Editing a nanobody against ribosomal silencing factor RsfS

The target, RsfS from Actinomycetota: MEAQEIVEIAAQAAAEKLATDISIIDVSSIFVITDYFMICSGQTGRQVQTIAENIEDKLRELKVRKIGLEGDKEKSWILLDFGAVIVHIFTQEQRNFYQLEKLWSDAPRRTWETG

The starting binder, a 126-residue nanobody: QVQLVESGGGLVQAGGSLRLSCAVSGRTIDTFIFGWFRQAPGKEREFVAGIRGSTGLAYVADSAKGRFTISRDNAKNSVYLQMDSLKPEDTALYYCAALEAKPPFYLKGEEDADYWGQGTQVTVSS

Co-folded model of the target and the binder:
Amino acid sequence: MEAQEIVEIAAQAAAEKLATDISIIDVSSIFVITDYFMICSGQTGRQVQTIAENIEDKLRELKVRKIGLEGDKEKSWILLDFGAVIVHIFTQEQRNFYQLEKLWSDAPRRTWETG
Amino acid sequence: QVQLVESGGGLVQAGGSLRLSCAVSGRTIDTFIFGWFRQAPGKEREFVAGIRGSTGLAYVADSAKGRFTISRDNAKNSVYLQMDSLKPEDTALYYCAALEAKPPFYLKGEEDADYWGQGTQVTVSS
Repeated sequence: MEAQEIVEIAAQAAAEKLATDISIIDVSSIFVITDYFMICSGQTGRQVQTIAENIEDKLRELKVRKIGLEGDKEKSWILLDFGAVIVHIFTQEQRNFYQLEKLWSDAPRRTWETG
Repeated sequence: QVQLVESGGGLVQAGGSLRLSCAVSGRTIDTFIFGWFRQAPGKEREFVAGIRGSTGLAYVADSAKGRFTISRDNAKNSVYLQMDSLKPEDTALYYCAALEAKPPFYLKGEEDADYWGQGTQVTVSS
């Protein structure tokens, strides 16, 4: 499955669980295996976890398995590694604090539109 | 007390290979994000490759893509840079750097590093 298809499925799955500010960043010029980052927000650690679970479930149905997982105890941030696509899910507060997108400010990006 | 000690540098002919090692003491590597940086004479220090110690997620600079591989070995508490197809322009002092892992950082800018090694010289002759 192509990386663009994976990231769009992840974005749609995040939107289904009411993730906000879903951003897709083309990092293929920077990373060896990974082509896209998807970054999105939830309001609480519980929602962040629900978003992550739905993304993982949707991709598993299509035989795309997670190969890595990181996160903090409070679920204020979760990283899902699918190889070609890396997903970062934050509470809005932690996203505003860390501003992870700044590291790749020169990379092409788009906002995923819900609907 | 965290220390990073690079080794494996040396003189090699163009087209050759070297493996750099960064031995970490004081803490386990899964608590850090690591980067290899290099500084050629008269140039600014530049990012070469990075790896999250906890997951092994790796990324490389354009100049290293396809030729260099960053990796980790938890049992030896070490990070490595395998350099293949070396060119004279790869000649530089190579540094291992570490940033204490916290969500959600990646080490790419030298100003973000918490710890530095002293460097190991790589010289590629034509």

The site on the target spans strand residues F37, G68, L69, E70, W77, L79, D81, I86, H88 and F90, helix residues Y98, L100 and L103, and loop residues S28 to V32 and W104. Much of it is aromatic or aliphatic, with acidic groups at E70 and D81.

All structures and binding outcomes here are computed, not measured in a lab. Residues are numbered sequentially along each chain, not by an antibody scheme. Each trial edits the baseline, the best design so far. At first that is the starting nanobody, which cannot be placed on the target with confidence.

Trial 1. Is the Y59F variant, edited in CDR2, predicted to bind the target more tightly than the baseline does?

Result: No, less tightly. The edit removes the tyrosine's hydroxyl and keeps its ring. Neither design has a dependable placement, so contacts cannot explain the drop. Y59 stays.

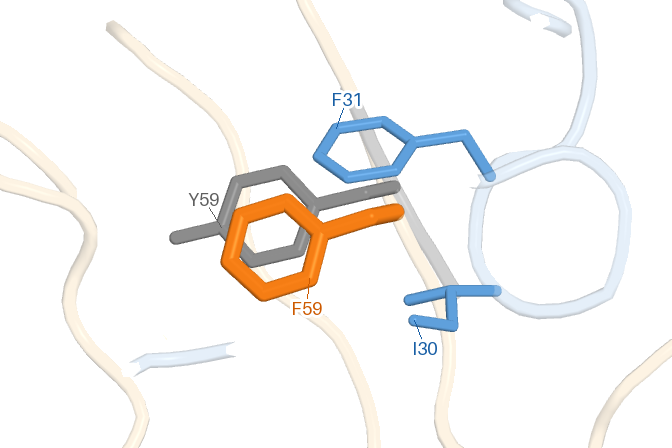
Y59F, with the old side chain in gray, the new one in orange, and target residues I30 and F31 in blue. In every panel, a dashed line is a polar contact in that particular model; a bond that most other predictions lack is treated as absent in the text.

Trial 2. Is Y106K, in CDR3, expected to give the target a stronger partner than the baseline?

Result: No, a weaker one. A flexible, positive side chain replaces an aromatic ring, which might suit a largely nonpolar site poorly. That is only a guess, since the placement is uncertain both before and after. Y106 stays.

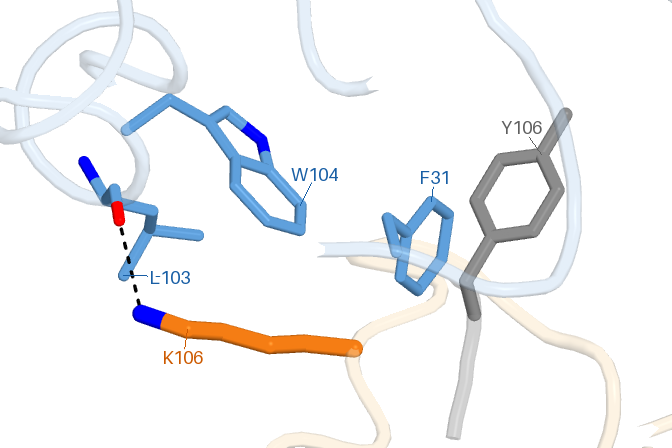
Y106K with target residues F31, L103 and W104, the old binder laid onto the new pose.

Trial 3. Is L57I, in CDR2, harmful or helpful to predicted binding?

Result: Helpful, apparently. The nanobody now settles into a credible pose, with I57 against the target's F31, L79, D81 and I86. Isoleucine is the same size as leucine but branches closer to the backbone, a shape that may fit this mostly hydrophobic patch better. L57I joins the baseline.

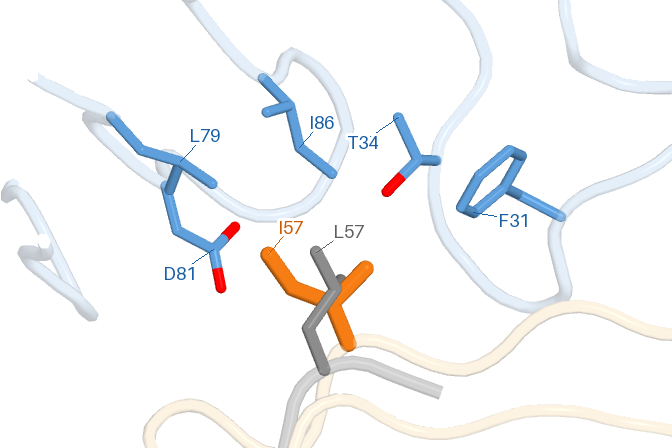
L57I with target residues F31, T34, L79, D81 and I86.

Trial 4. Hypothetically, would F105T, in CDR3, make the modelled binding worse or better?

Result: Neither better nor worse. F105 has no consistent contact with the target, and the smaller, polar threonine only grazes the target's L103. The ring seems to contribute little in this design. The edit is not kept.

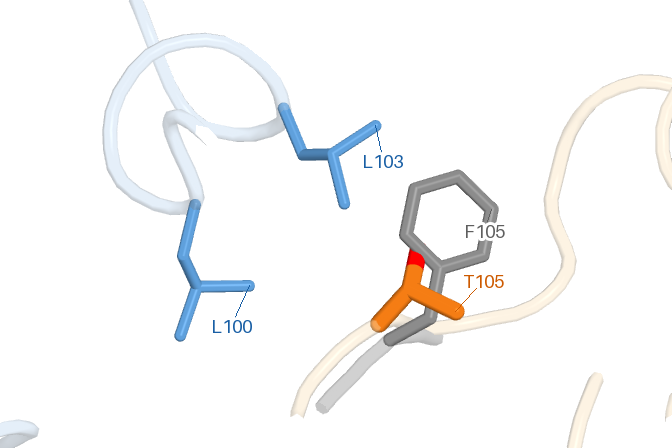
F105T with target residues L100 and L103.

Trial 5. Is the P104E variant, edited in CDR3, predicted to bind more tightly than the baseline does?

Result: No, less tightly. P104 rests against the target's aromatic W77, F90 and Y98, and with glutamate there the pose becomes unreliable. Proline offers those rings a compact nonpolar surface and stiffens its own loop. Glutamate probably gives up both advantages while bringing a charge to a greasy spot. P104 stays.

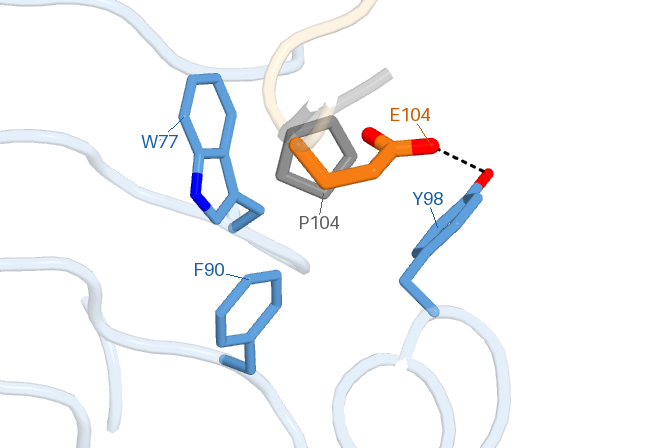
P104E with target residues W77, F90 and Y98.

Trial 6. Is P103R, in CDR3, expected to give the target a stronger partner than the baseline?

Result: Yes, a stronger partner. P103 lies against the target's Y98, whereas arginine only brushes W77 and Y98. Elsewhere, the binder's S54 loses its packing against the target's E70. These lighter contacts do not explain the gain, though removing a proline may let the loop sit more comfortably. P103R is carried forward.

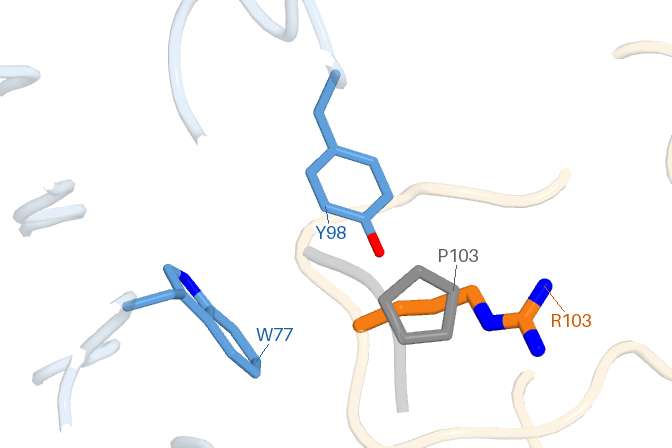
P103R with target residues W77 and Y98.

Trial 7. Is Y106F, in CDR3, harmful or helpful to predicted binding?

Result: Harmful, apparently. Y106 nestles among the target's F31, F37, H88, L100, L103 and W104, and forms a hydrogen bond to H88. Phenylalanine keeps all of that packing but has no hydroxyl to make the bond. The comparison suggests that this largely hydrophobic pocket also rewards a well-placed polar tip. Y106 stays.

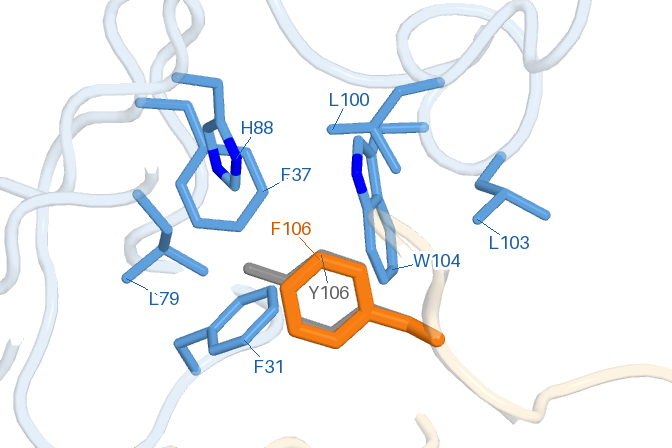
Y106F among target residues F31, F37, L79, H88, L100, L103 and W104.

Trial 8. Hypothetically, would Y106H, at the same position, make the modelled binding worse or better?

Result: Much worse. With histidine in place of the pocket-filling tyrosine, the nanobody can no longer be positioned reliably. Histidine can form hydrogen bonds, but it is shorter and more polar, so it probably neither fills the pocket nor reaches the target's H88 in the same way. Y106 is retained.

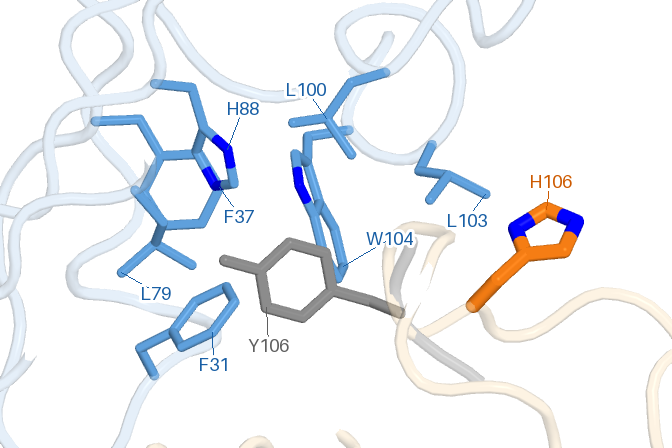
Y106H laid onto the earlier design's pose, among target residues including F31, F37, H88 and W104.

Trial 9. Is the S54G variant, edited in CDR2, predicted to bind more tightly than the baseline does?

Result: No, about as tightly. S54 makes a hydrogen bond to the target's E70, while glycine, with no side chain, makes only faint contact. The bond appears dispensable, perhaps because the binder's T55 also bonds to E70. The baseline is unchanged.

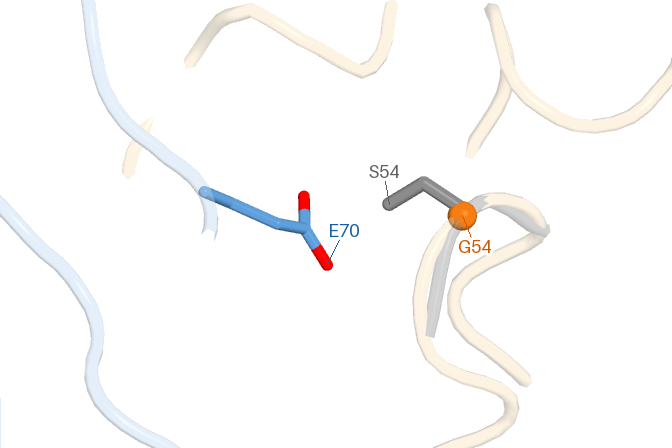
S54G with target residue E70.

Trial 10. Is P104I, in CDR3, expected to give the target a stronger partner than the baseline?

Result: No, a weaker one. Isoleucine gives up proline's contacts with the target's W77 and F90 and only skims Y98. The loop seems to rearrange: the binder's F105 takes over against W77 and F90, and its K102 gains a backbone hydrogen bond to Y98. Meanwhile, the binder's T55 loses its hydrogen bond to E70. Since both a charged and a nonpolar replacement fall short, proline's shape and rigidity probably matter beyond its hydrophobicity. P104 stays.

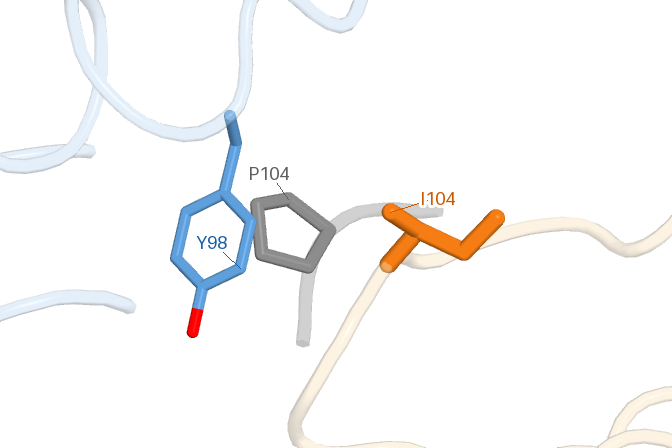
P104I with target residue Y98, the old binder laid onto the new pose.

Trial 11. Is Y59L, in CDR2, harmful or helpful to predicted binding?

Result: Very harmful, apparently. Y59 lies against the target's I30, F31 and W104, and with leucine the pose is no longer trustworthy. A shorter, branched side chain probably cannot cover these loop residues as a flat ring does. Phenylalanine also fell short in the starting design, so the hydroxyl may matter too, though no hydrogen bond is seen to account for it. Y59 stays.

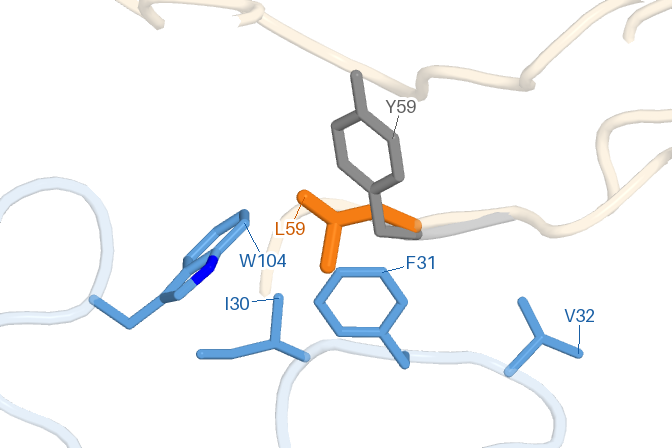
Y59L laid onto the earlier design's pose, with target residues I30, F31, V32 and W104.

Trial 12. Hypothetically, would I57L, which restores the original CDR2 residue, make the modelled binding worse or better?

Result: Much worse. Leucine still meets the target's F31 and I86 but loses isoleucine's contacts with L79 and D81. The two side chains have the same atoms and similar hydrophobicity, so this result, like trial 3, points to shape as the deciding feature. I57 stays.

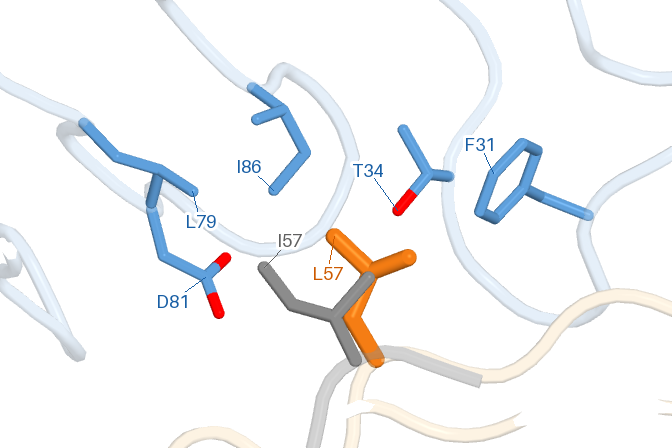
I57L with target residues F31, T34, L79, D81 and I86.

Trial 13. Is the F105T variant, this time made with R103 in CDR3, predicted to bind more tightly than the baseline does?

Result: Yes, more tightly. F105 now leans on the target's L103, and threonine trades that for glancing contact with L100 and L103. The binder's S54 also shifts from hydrogen bonding with the target's E70 to simply resting against it. None of this clearly explains the gain. The same edit was neutral in trial 4, and the two baselines differ only by P103R, so its value seems to depend on the rest of the loop. F105T is carried forward.

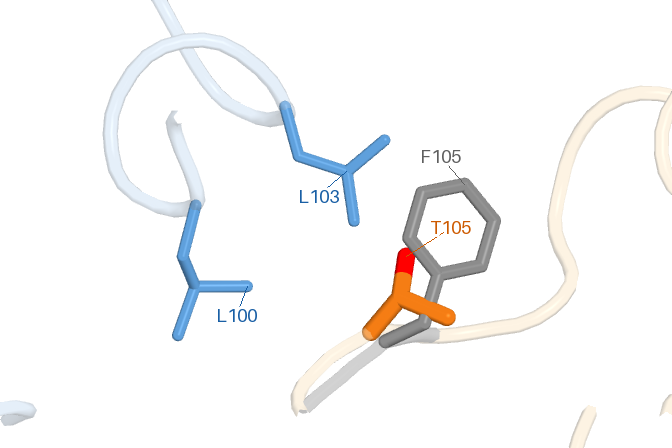
F105T with target residues L100 and L103.

Trial 14. Is S54K, in CDR2, expected to give the target a stronger partner than the baseline?

Result: Yes, a stronger partner. Like the serine, lysine sits against the target's E70. Nearby, the binder's R52 gains contact with the target's W77, and its A58 with V32. A positive charge beside the acidic E70 is plausibly favorable, although lysine forms no salt bridge in the model, and the closer fit of CDR2 may also contribute. S54K joins the baseline.

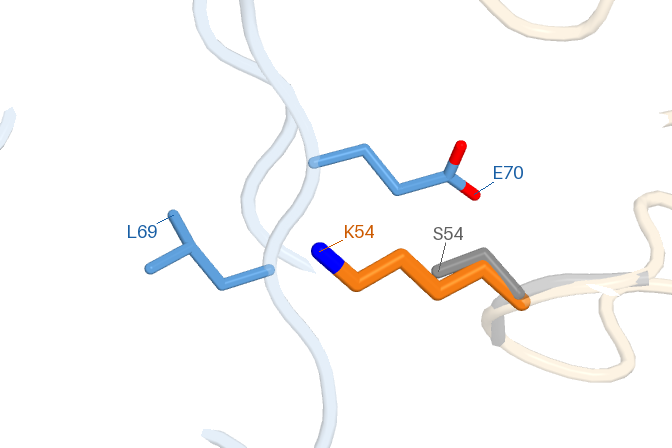
S54K with target residues L69 and E70.

Trial 15. Is K108I, in CDR3, harmful or helpful to predicted binding?

Result: Neither, apparently. K108 donates a hydrogen bond to the backbone of the target's L103. Isoleucine cannot do that, but it lies against the target's W104 instead. The polar and nonpolar contacts may be of similar worth, or both may be minor. K108 stays.

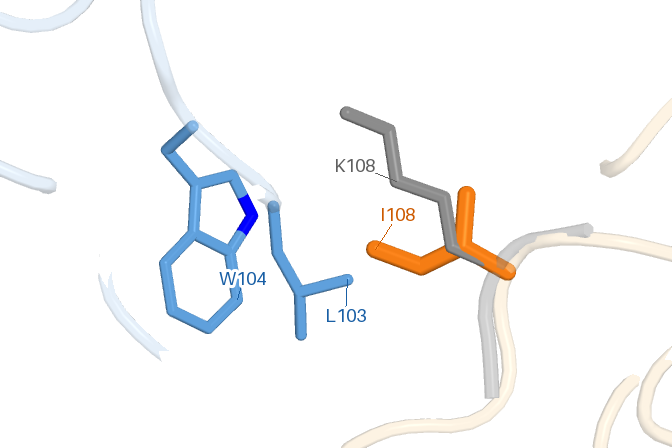
K108I with target residues L103 and W104.

Trial 16. Hypothetically, would R52H, in CDR2, make the modelled binding worse or better?

Result: Much worse. R52 stretches along the target's E70, W77 and L79 and forms a salt bridge with E70. Histidine holds no lasting contact, and the binder's T55 also loses its contact with the target's G68 and its hydrogen bond to E70. Shorter and mostly uncharged, histidine probably lacks both the reach and the charge that secure this part of CDR2. R52 stays.

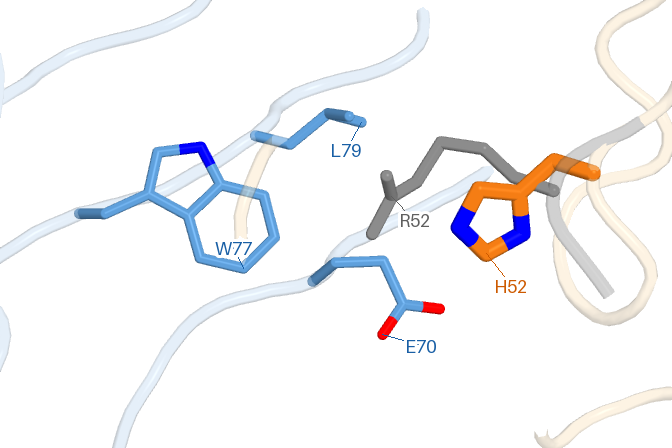
R52H with target residues E70, W77 and L79.

The best design overall carries S54K, L57I, P103R and F105T. It has a confidently modelled interface and is predicted to bind far better than the starting nanobody.

Its sequence: QVQLVESGGGLVQAGGSLRLSCAVSGRTIDTFIFGWFRQAPGKEREFVAGIRGKTGIAYVADSAKGRFTISRDNAKNSVYLQMDSLKPEDTALYYCAALEAKRPTYLKGEEDADYWGQGTQVTVSS

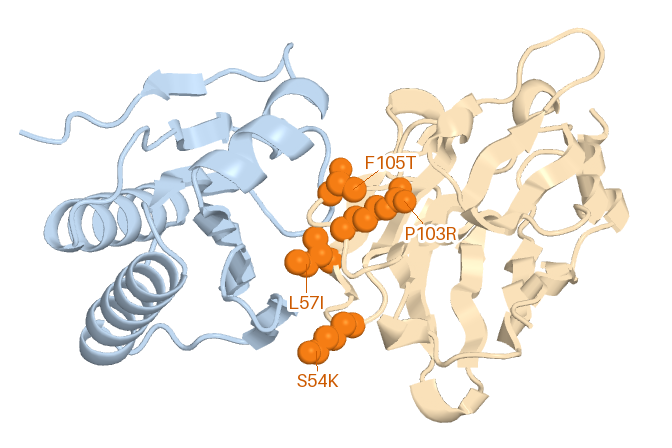
The whole final complex, with the target in pale blue, the binder in pale orange, and side chains that differ from the start as orange spheres.

So what does this target want from a binder? In CDR2, the predictions favor a long, positive arginine at 52 to pair with the target's E70, with lysine at 54 and a hydrogen-bonding threonine at 55 beside the same acid. They favor isoleucine at 57 for the patch around the target's F31, L79 and I86, and tyrosine at 59 against I30 and F31. The binder's A58 and framework V60 add backbone hydrogen bonds to the target's V32 and I30, and framework K65 bonds to the backbone of S28 and S29, though these positions and T55 were never varied.

In CDR3, the predictions favor proline at 104 against the target's W77, F90 and Y98, and tyrosine at 106 to fill the hydrophobic pocket and bond to H88. Arginine at 103 and, alongside it, threonine at 105 are preferred despite making little contact, while 108 accepts lysine or isoleucine.

The predictions argue against shortening R52, replacing P104, or shrinking either tyrosine. At the positions that carry this interface, even leucine for isoleucine or phenylalanine for tyrosine is expected to weaken binding.